Student: The target is a WYL domain-containing protein from Hyphomonadaceae: MQPVIVDAGLVPVSFRKRPADRLDVAIVREAMRERRKMYLDYEDEKGAVSERVIWPFLIAYSEDTRMICAWCELRQDFRHFRTDRVRKAGLLDEKIPERIALLRRRWEERRRQEREVCTENAPDAET

The starting minibinder is: QEIIQISNYFLEVELIEEKGGKYEYEAKVYKMVNGKLVEVEDVIVIVSSIRKLRRKMKEVPEVLDSQ

The two are predicted to dock like this:
Amino acid sequence: MQPVIVDAGLVPVSFRKRPADRLDVAIVREAMRERRKMYLDYEDEKGAVSERVIWPFLIAYSEDTRMICAWCELRQDFRHFRTDRVRKAGLLDEKIPERIALLRRRWEERRRQEREVCTENAPDAET
Amino acid sequence: QEIIQISNYFLEVELIEEKGGKYEYEAKVYKMVNGKLVEVEDVIVIVSSIRKLRRKMKEVPEVLDSQ
């Protein structure tokens, strides 16, 4: 019937009772493997919905959450996106213009230098 | 830095001090391939204790196997 998970939370033909709110991280890993940008429709902690293009480079498994670590084109900064807040996700044909390993190293260095002020789990509407 | 083995994975753990004096363990994940450790470069685990690290790794294996 529907053997492939296409987007987080979208189940177009079955019953509306099916909980499809869990992003399959395989799509994120595919993006990193192929160095492709991703589209996200994301709902922050305050319920605000926004769309963005991201360059994913790492999946972080924390105690209570799972996050996509990525460069966010909308914010022009590194961001962490909780996978349980992703409403829709899609692979784009456009390539990430940086090597994934370089993105990860720059993110790690930023974290090391600013670790004490970093809010890893909080969506940031400021900036 | 410590190396901890969990199942077929090896975890390089670094203790990280966060703002306010709180600590977290950050673990890079490696698997043994042909006698050599190879990092699973797209995954990291962040927990507040080593015990929680072992528990979290029980939840991660399906993602790591799906490479």

Tutor: All structures and binding effects here are computed predictions, not laboratory measurements.

Student: Do the binder replacements I to E at position 44 and R to Q at position 55 leave binding intact?

Tutor: No, they severely impair predicted binding. The binder's I44 rests against target L58 and A60 and forms backbone hydrogen bonds with I59 and Y61, while its R55 has no lasting contact. The variant cannot be placed reliably. Burying a charge in a hydrophobic patch is a plausible cause, though the replacements aren't tested separately.

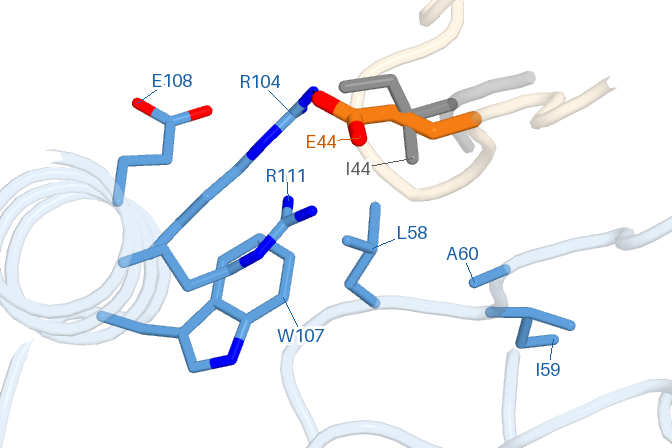
I to E at position 44 is shown near target L58, A60 and W107, with the old side chain gray, the new orange and target residues blue. Only one of the repeated predictions is pictured each time, with dashes for its possible hydrogen bonds; some don't hold up in repeat predictions, and the text doesn't count them.

Student: Would you keep or drop V to P at position 60 with L to E at position 64?

Tutor: Drop it; predicted binding suffers badly against the reference, still the starting design. Binder V60 sits against target Y61, and binder L64 grazes target R29. Neither new residue holds a contact, and the binder shifts. Proline may also disrupt the helix carrying both positions.

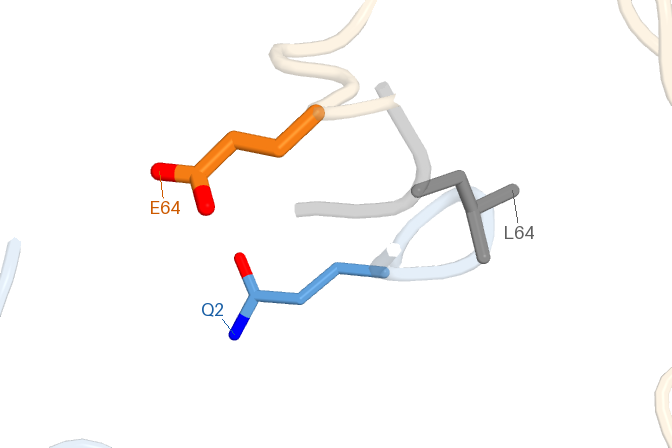
L to E at position 64 appears near target Q2, with the old binder overlaid on the new pose.

Student: Could I to K at position 46 and V to A at position 47 tighten the hold?

Tutor: No, the modelled hold is looser. Binder K46 keeps the backbone bond to target Y61 and reaches S62, but brings positive charge near target R111, possibly causing repulsion. Binder A47 touches target E63, as valine does.

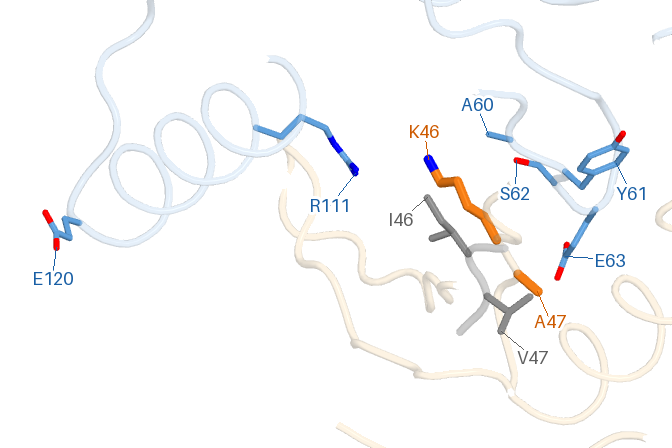
I to K at position 46 and V to A at position 47 appear with target Y61, S62, E63 and R111.

Student: Were the binder to carry S to A at position 49, how would it fare?

Tutor: Likely on par with the reference. Neither side chain at this loop position steadily touches the target, so the hydroxyl seems dispensable. Serine stays.

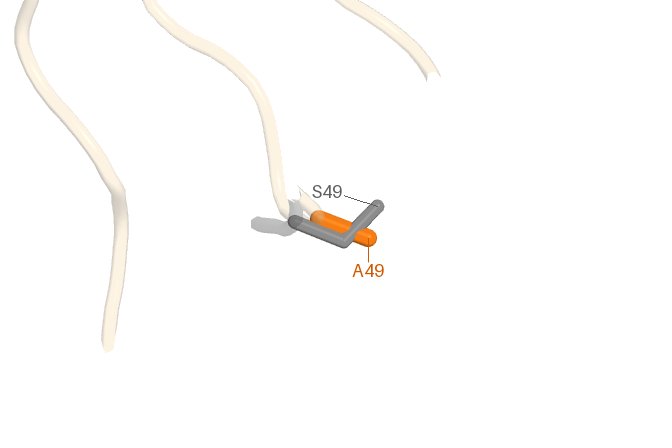
S to A at position 49 is shown with no target residue close enough to draw.

Student: Do E to N at position 24 and E to Y at position 41 leave binding intact?

Tutor: No, predicted binding is greatly impaired. In the reference, binder E41 has a backbone hydrogen bond to target R104, and binder E24 has no regular partner. Removing negative charges may matter against this arginine-rich surface, but the variant's placement is too uncertain to tell.

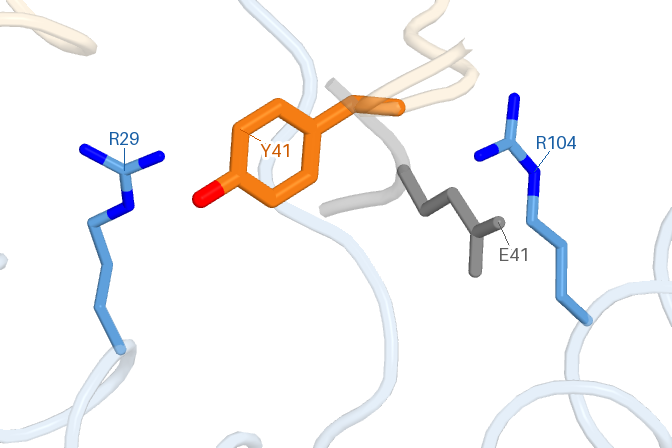
E to Y at position 41 appears near target R29 and R104, with the variant overlaid on the earlier pose.

Student: Would you keep or drop I to V at position 16 with E to A at position 17?

Tutor: Keep it; predicted binding improves, making this the reference. Position 16 eases off target R115, while position 17 sheds a negative charge near target E116, perhaps relieving repulsion. The binder also shifts: its E24, E26 and E41 form new salt bridges with target R111, R104 and R29 respectively, while its E39 loses one. Neither replacement can take sole credit.

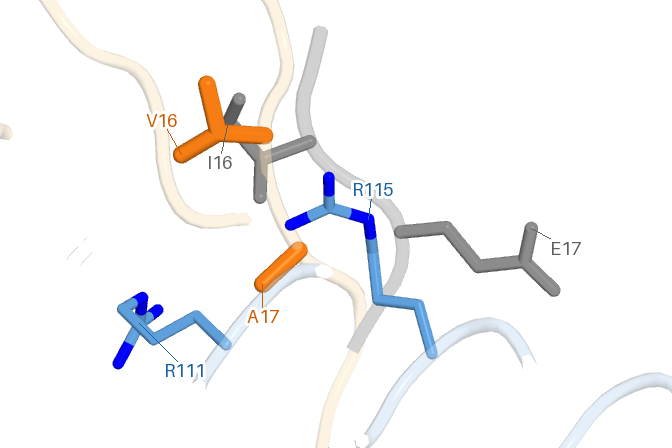
I to V at position 16 and E to A at position 17 appear near target R111 and R115, with the old binder overlaid on the new pose.

Student: Could E to R at position 59 and Q to M at position 67 give a tighter hold?

Tutor: No, a much looser one is predicted. Binder E59 lies against target Y61 and pairs with R66; arginine loses both contacts, plausibly through charge repulsion. Position 67 trades contact with target A26 and a hydrogen bond to R29 for packing against V25 and R29, and the pose moves.

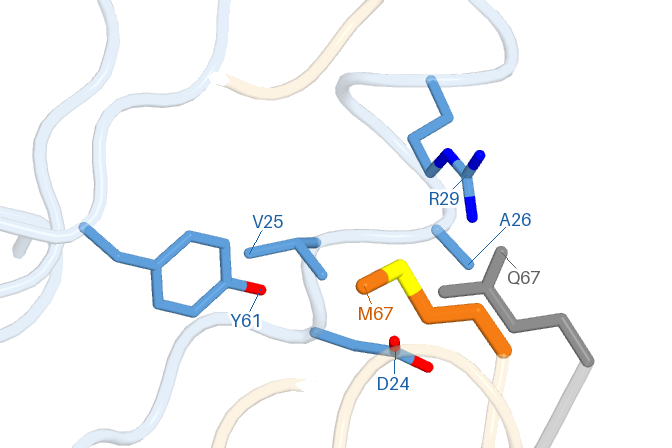
Q to M at position 67 is shown with target V25, A26 and R29.

Student: With I to L at position 44, how would the binder fare?

Tutor: Likely worse than the reference. Leucine preserves the backbone bonds and the contacts with target L58 and W107, but loses A60, and the binder repositions. Isoleucine's branching may fit better in this setting.

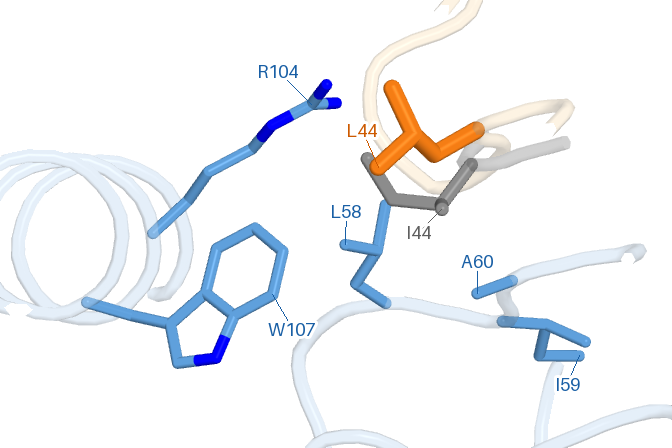
I to L at position 44 is shown with target L58, A60 and W107.

Student: Do E to Q at position 26, D to S at position 42 and K to G at position 56 leave binding intact?

Tutor: No, they impair predicted binding. Binder positions 26 and 42 both lose salt bridges to target R104. Glycine gives up lysine's packing against target Y61, S62 and E63, merely brushes F15, and may destabilize the binder's helix. Any of these could contribute.

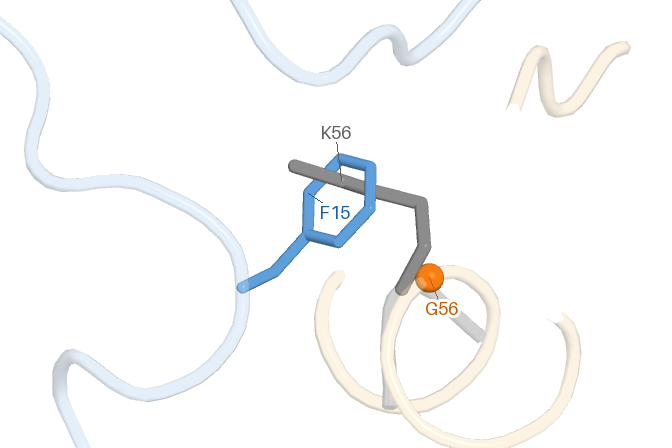
K to G at position 56 appears near target F15, with the old binder overlaid on the new pose.

Student: Would you keep or drop K to V at position 56?

Tutor: Keep it; computed binding improves, and it becomes the reference. Valine loses lysine's hydrogen bond to the backbone of target S62 but still nestles against Y61, S62 and E63. Binder K52 also gains contact with target E63. Compact nonpolar packing, which glycine cannot supply, seems to suit this spot.

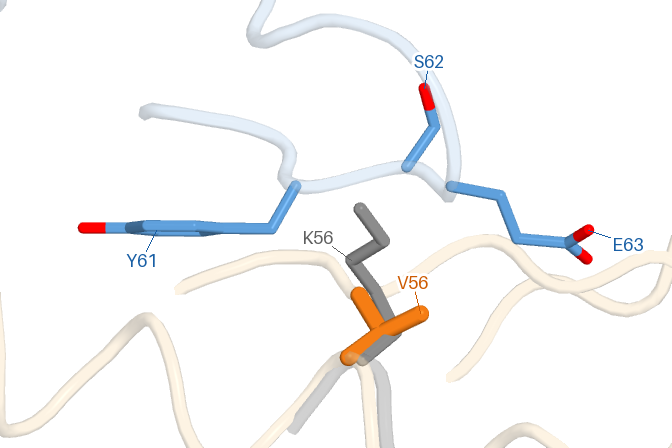
K to V at position 56 is shown with target Y61, S62 and E63.

Student: Could K to F at position 19 tighten the hold?

Tutor: No, the predicted hold stays similar. The ring leans on target R115, where lysine has no persistent contact, but that apparently adds little. The reference is unchanged.

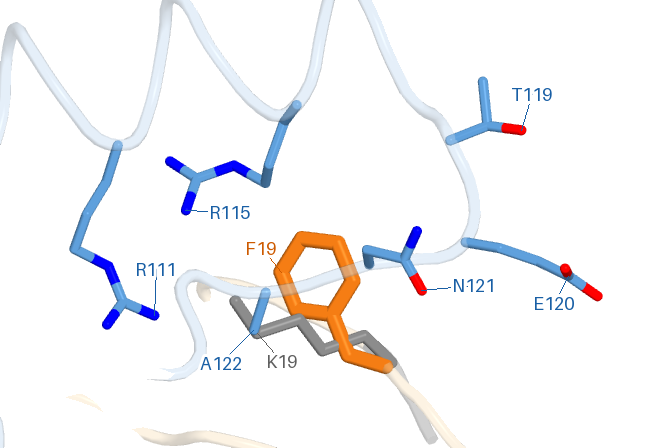
K to F at position 19 is shown with target R111, R115 and A122.

Student: Were the binder to carry K to F at position 19, G to R at position 20 and E to I at position 41, how would it fare?

Tutor: Likely far worse than the reference. Binder F19 finds no stable partner. Position 20, previously out of contact, pairs with target E108 but sits near the positive R104 and R111. Binder I41 touches target R29 without glutamate's salt bridge, and in the shifted pose binder D42 loses target R104. Poorer charge matching is a reasonable inference.

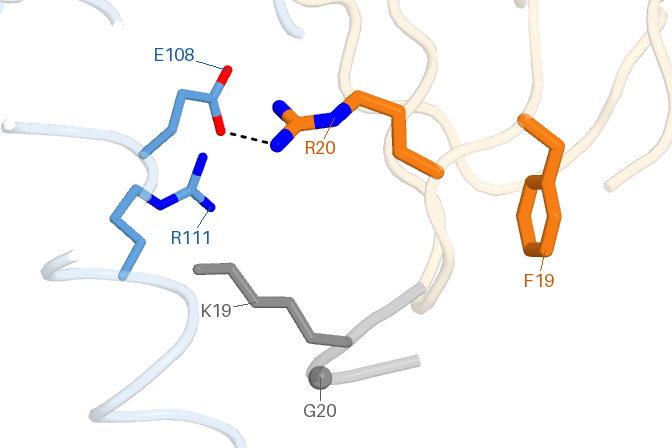
G to R at position 20 and K to F at position 19 appear near target E108 and R111, with the old binder overlaid on the new pose.

Student: Do K to F at position 19, I to L at position 44 and P to V at position 61 leave binding intact?

Tutor: Yes, and predicted binding improves, so all three enter the reference. Binder F19 grazes target C118, binder L44 again loses target A60, and position 61 has no steady contact before or after. Elsewhere, binder V16 gains packing and a backbone hydrogen bond with target R115, and binder E26 switches from target R104 to R111. Removing a helix proline might help, since the other replacements bring no gain alone, but no trial isolates it.

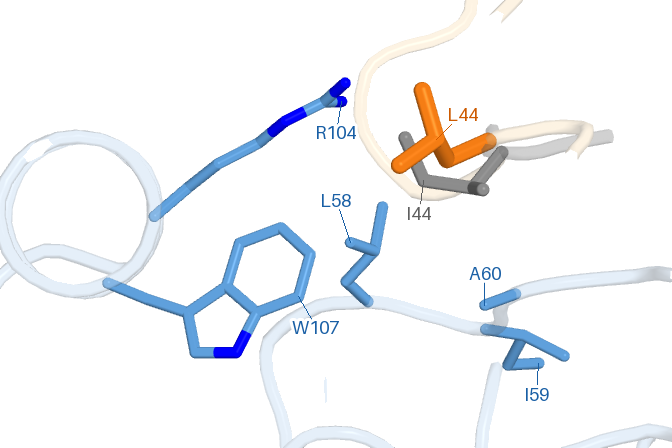
I to L at position 44 is shown among target L58, I59, A60 and W107.

Student: Would you keep or drop S to T at position 48?

Tutor: Either way; predicted binding hardly shifts. Threonine retains serine's hydrogen bonds to target E63 and adds some packing there, without evident benefit. Serine stays.

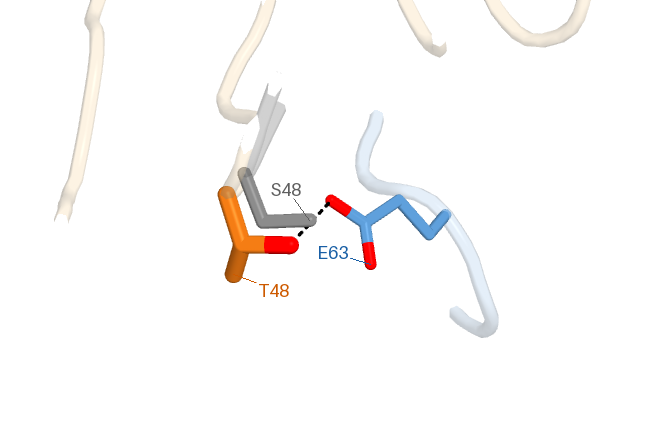
S to T at position 48 is shown beside target E63.

Student: Could E to D at position 41, V to Q at position 45 and E to R at position 59 give a tighter hold?

Tutor: No, expect a looser hold. Position 41 keeps its backbone bond to target R104, and position 45 still skims target Y61. Binder R59 bonds to the target backbone but forfeits salt bridges with target R22 and R66, while binder V56 loses target S62 and E63. Charge reversal is again a suspect.

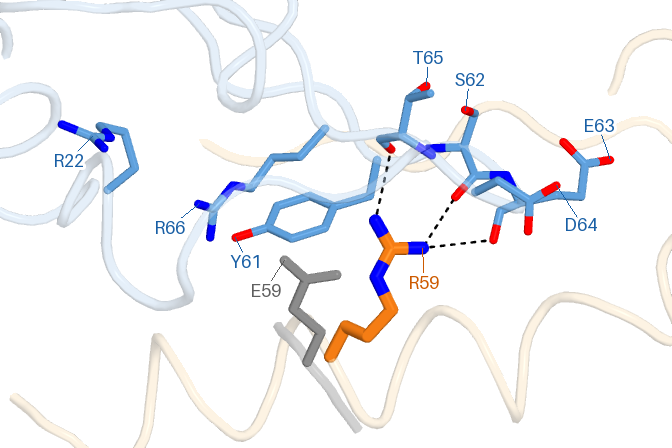
E to R at position 59 is shown with target R22, Y61, E63 and R66.

Student: With S to H at position 48 and Q to D at position 67, how would the binder fare?

Tutor: Likely level with the reference, which stays. Histidine keeps the backbone bond to target E63 but loses the side-chain one. Aspartate exchanges contact with target A26 for a salt bridge to R29. These changes may cancel, or each may matter little.

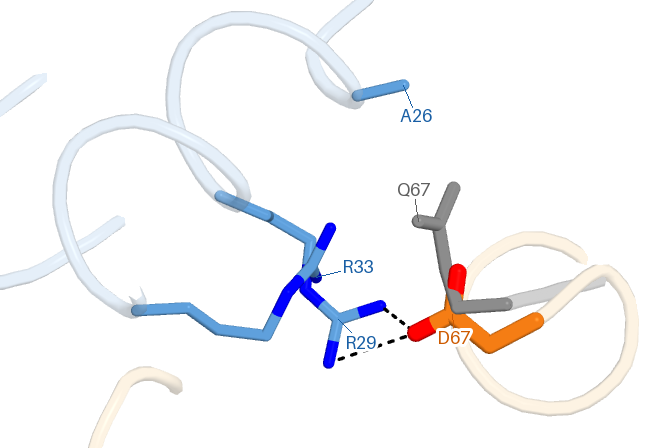
Q to D at position 67 is shown with target A26, R29 and R33.

Student: Do S to K at position 7, E to M at position 26 and E to D at position 59 leave binding intact?

Tutor: No, modelled binding is impaired. Position 7 remains out of steady contact, and methionine loses glutamate's salt bridges to target R111 and R115. The shorter acid at position 59 retains target Y61 and R66 but misses R22. The lost charge pairs probably contribute.

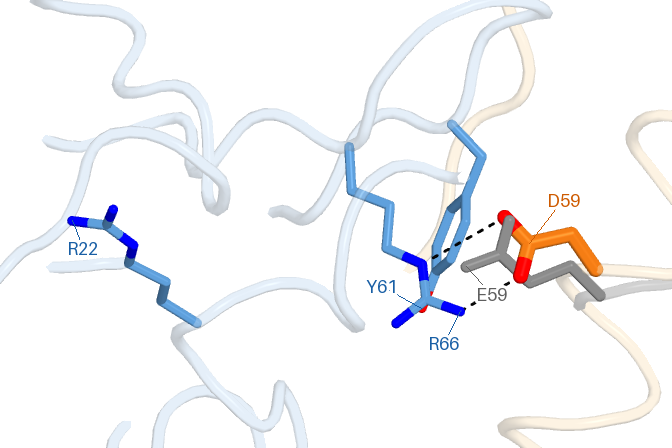
E to D at position 59 is shown with target R22, Y61 and R66.

Student: Would you keep or drop V to W at position 45?

Tutor: Drop it; predicted binding suffers greatly. Valine only brushes target Y61. Tryptophan presses against it, but binder V56 loses target Y61, S62 and E63. The bulky ring may wedge that part of the helix away.

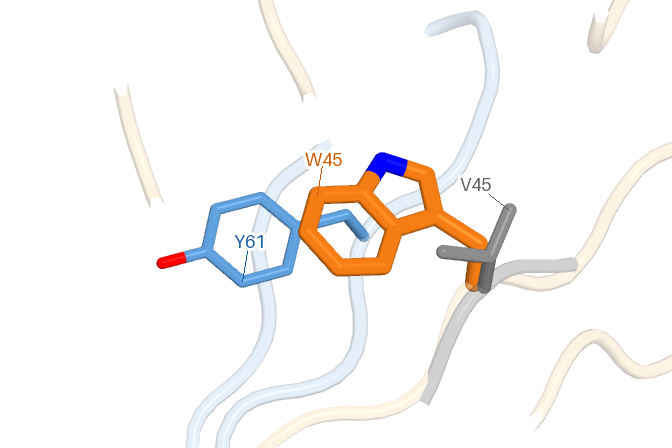
V to W at position 45 appears beside target Y61, with the old binder overlaid on the new pose.

Student: Could E to Q at position 24, V to F at position 43 and Q to D at position 67 tighten the hold?

Tutor: No, the computed hold is looser. Position 43 extends its contacts from target Y61 to R29 and I59, and binder D67 again pairs with target R29. However, binder positions 24 and 59 lose salt bridges to target R111 and R22 respectively, which may outweigh those gains.

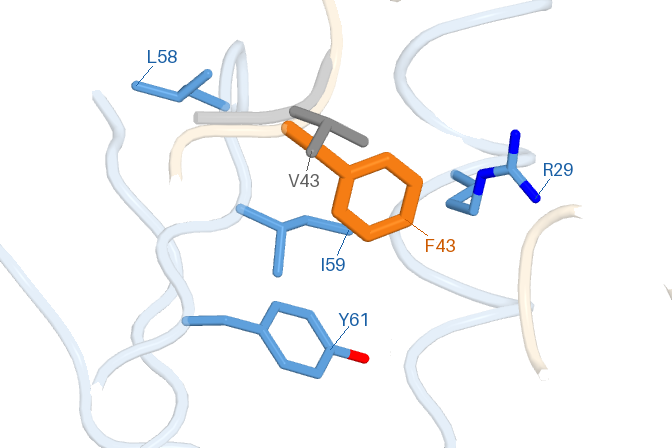
V to F at position 43 is shown with target R29, I59 and Y61.

Student: Which design comes out best overall?

Tutor: The one from the thirteenth trial, predicted to bind far better than the start. It carries V16, A17, F19, L44, V56 and V61: QEIIQISNYFLEVELVAEFGGKYEYEAKVYKMVNGKLVEVEDVLVIVSSIRKLRRVMKEVVEVLDSQ

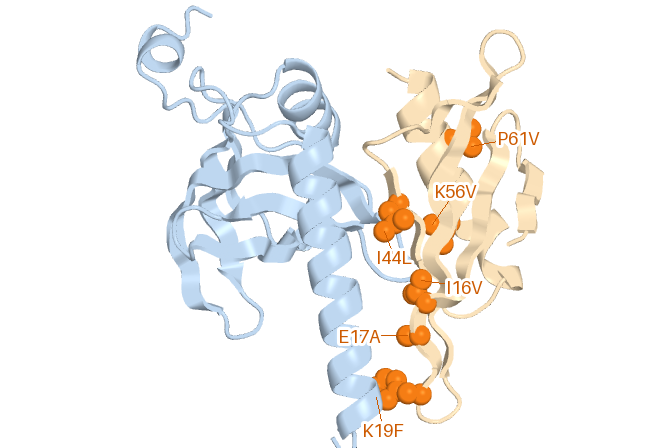
The final complex shows the target in pale blue, the binder in pale orange and side chains differing from the start as orange spheres.

Student: What does this target want from a binder?

Tutor: The predictions favor backbone pairing of binder positions 42, 44 and 46 with target I59 and Y61. Position 44 suits a hydrophobic side chain against target L58 and W107, isoleucine or leucine depending on the surrounding sequence. Compact valines at binder positions 43, 45, 56 and 60 fit around target Y61, while binder S48 and K52 engage target E63.

They also favor acids facing the target's arginines: binder E24 and E26 toward R111, with E26 also reaching R115, binder E39 toward R104, binder D42 toward R29, and binder E59 toward R22 and R66.

The clearest thing to avoid is tryptophan's bulk at position 45. Combined replacements also argue, less directly, against charge at 44, positive residues at 20, 46 or 59, losing the acid at 41, an acid at 17, glycine at 56 and proline at 60.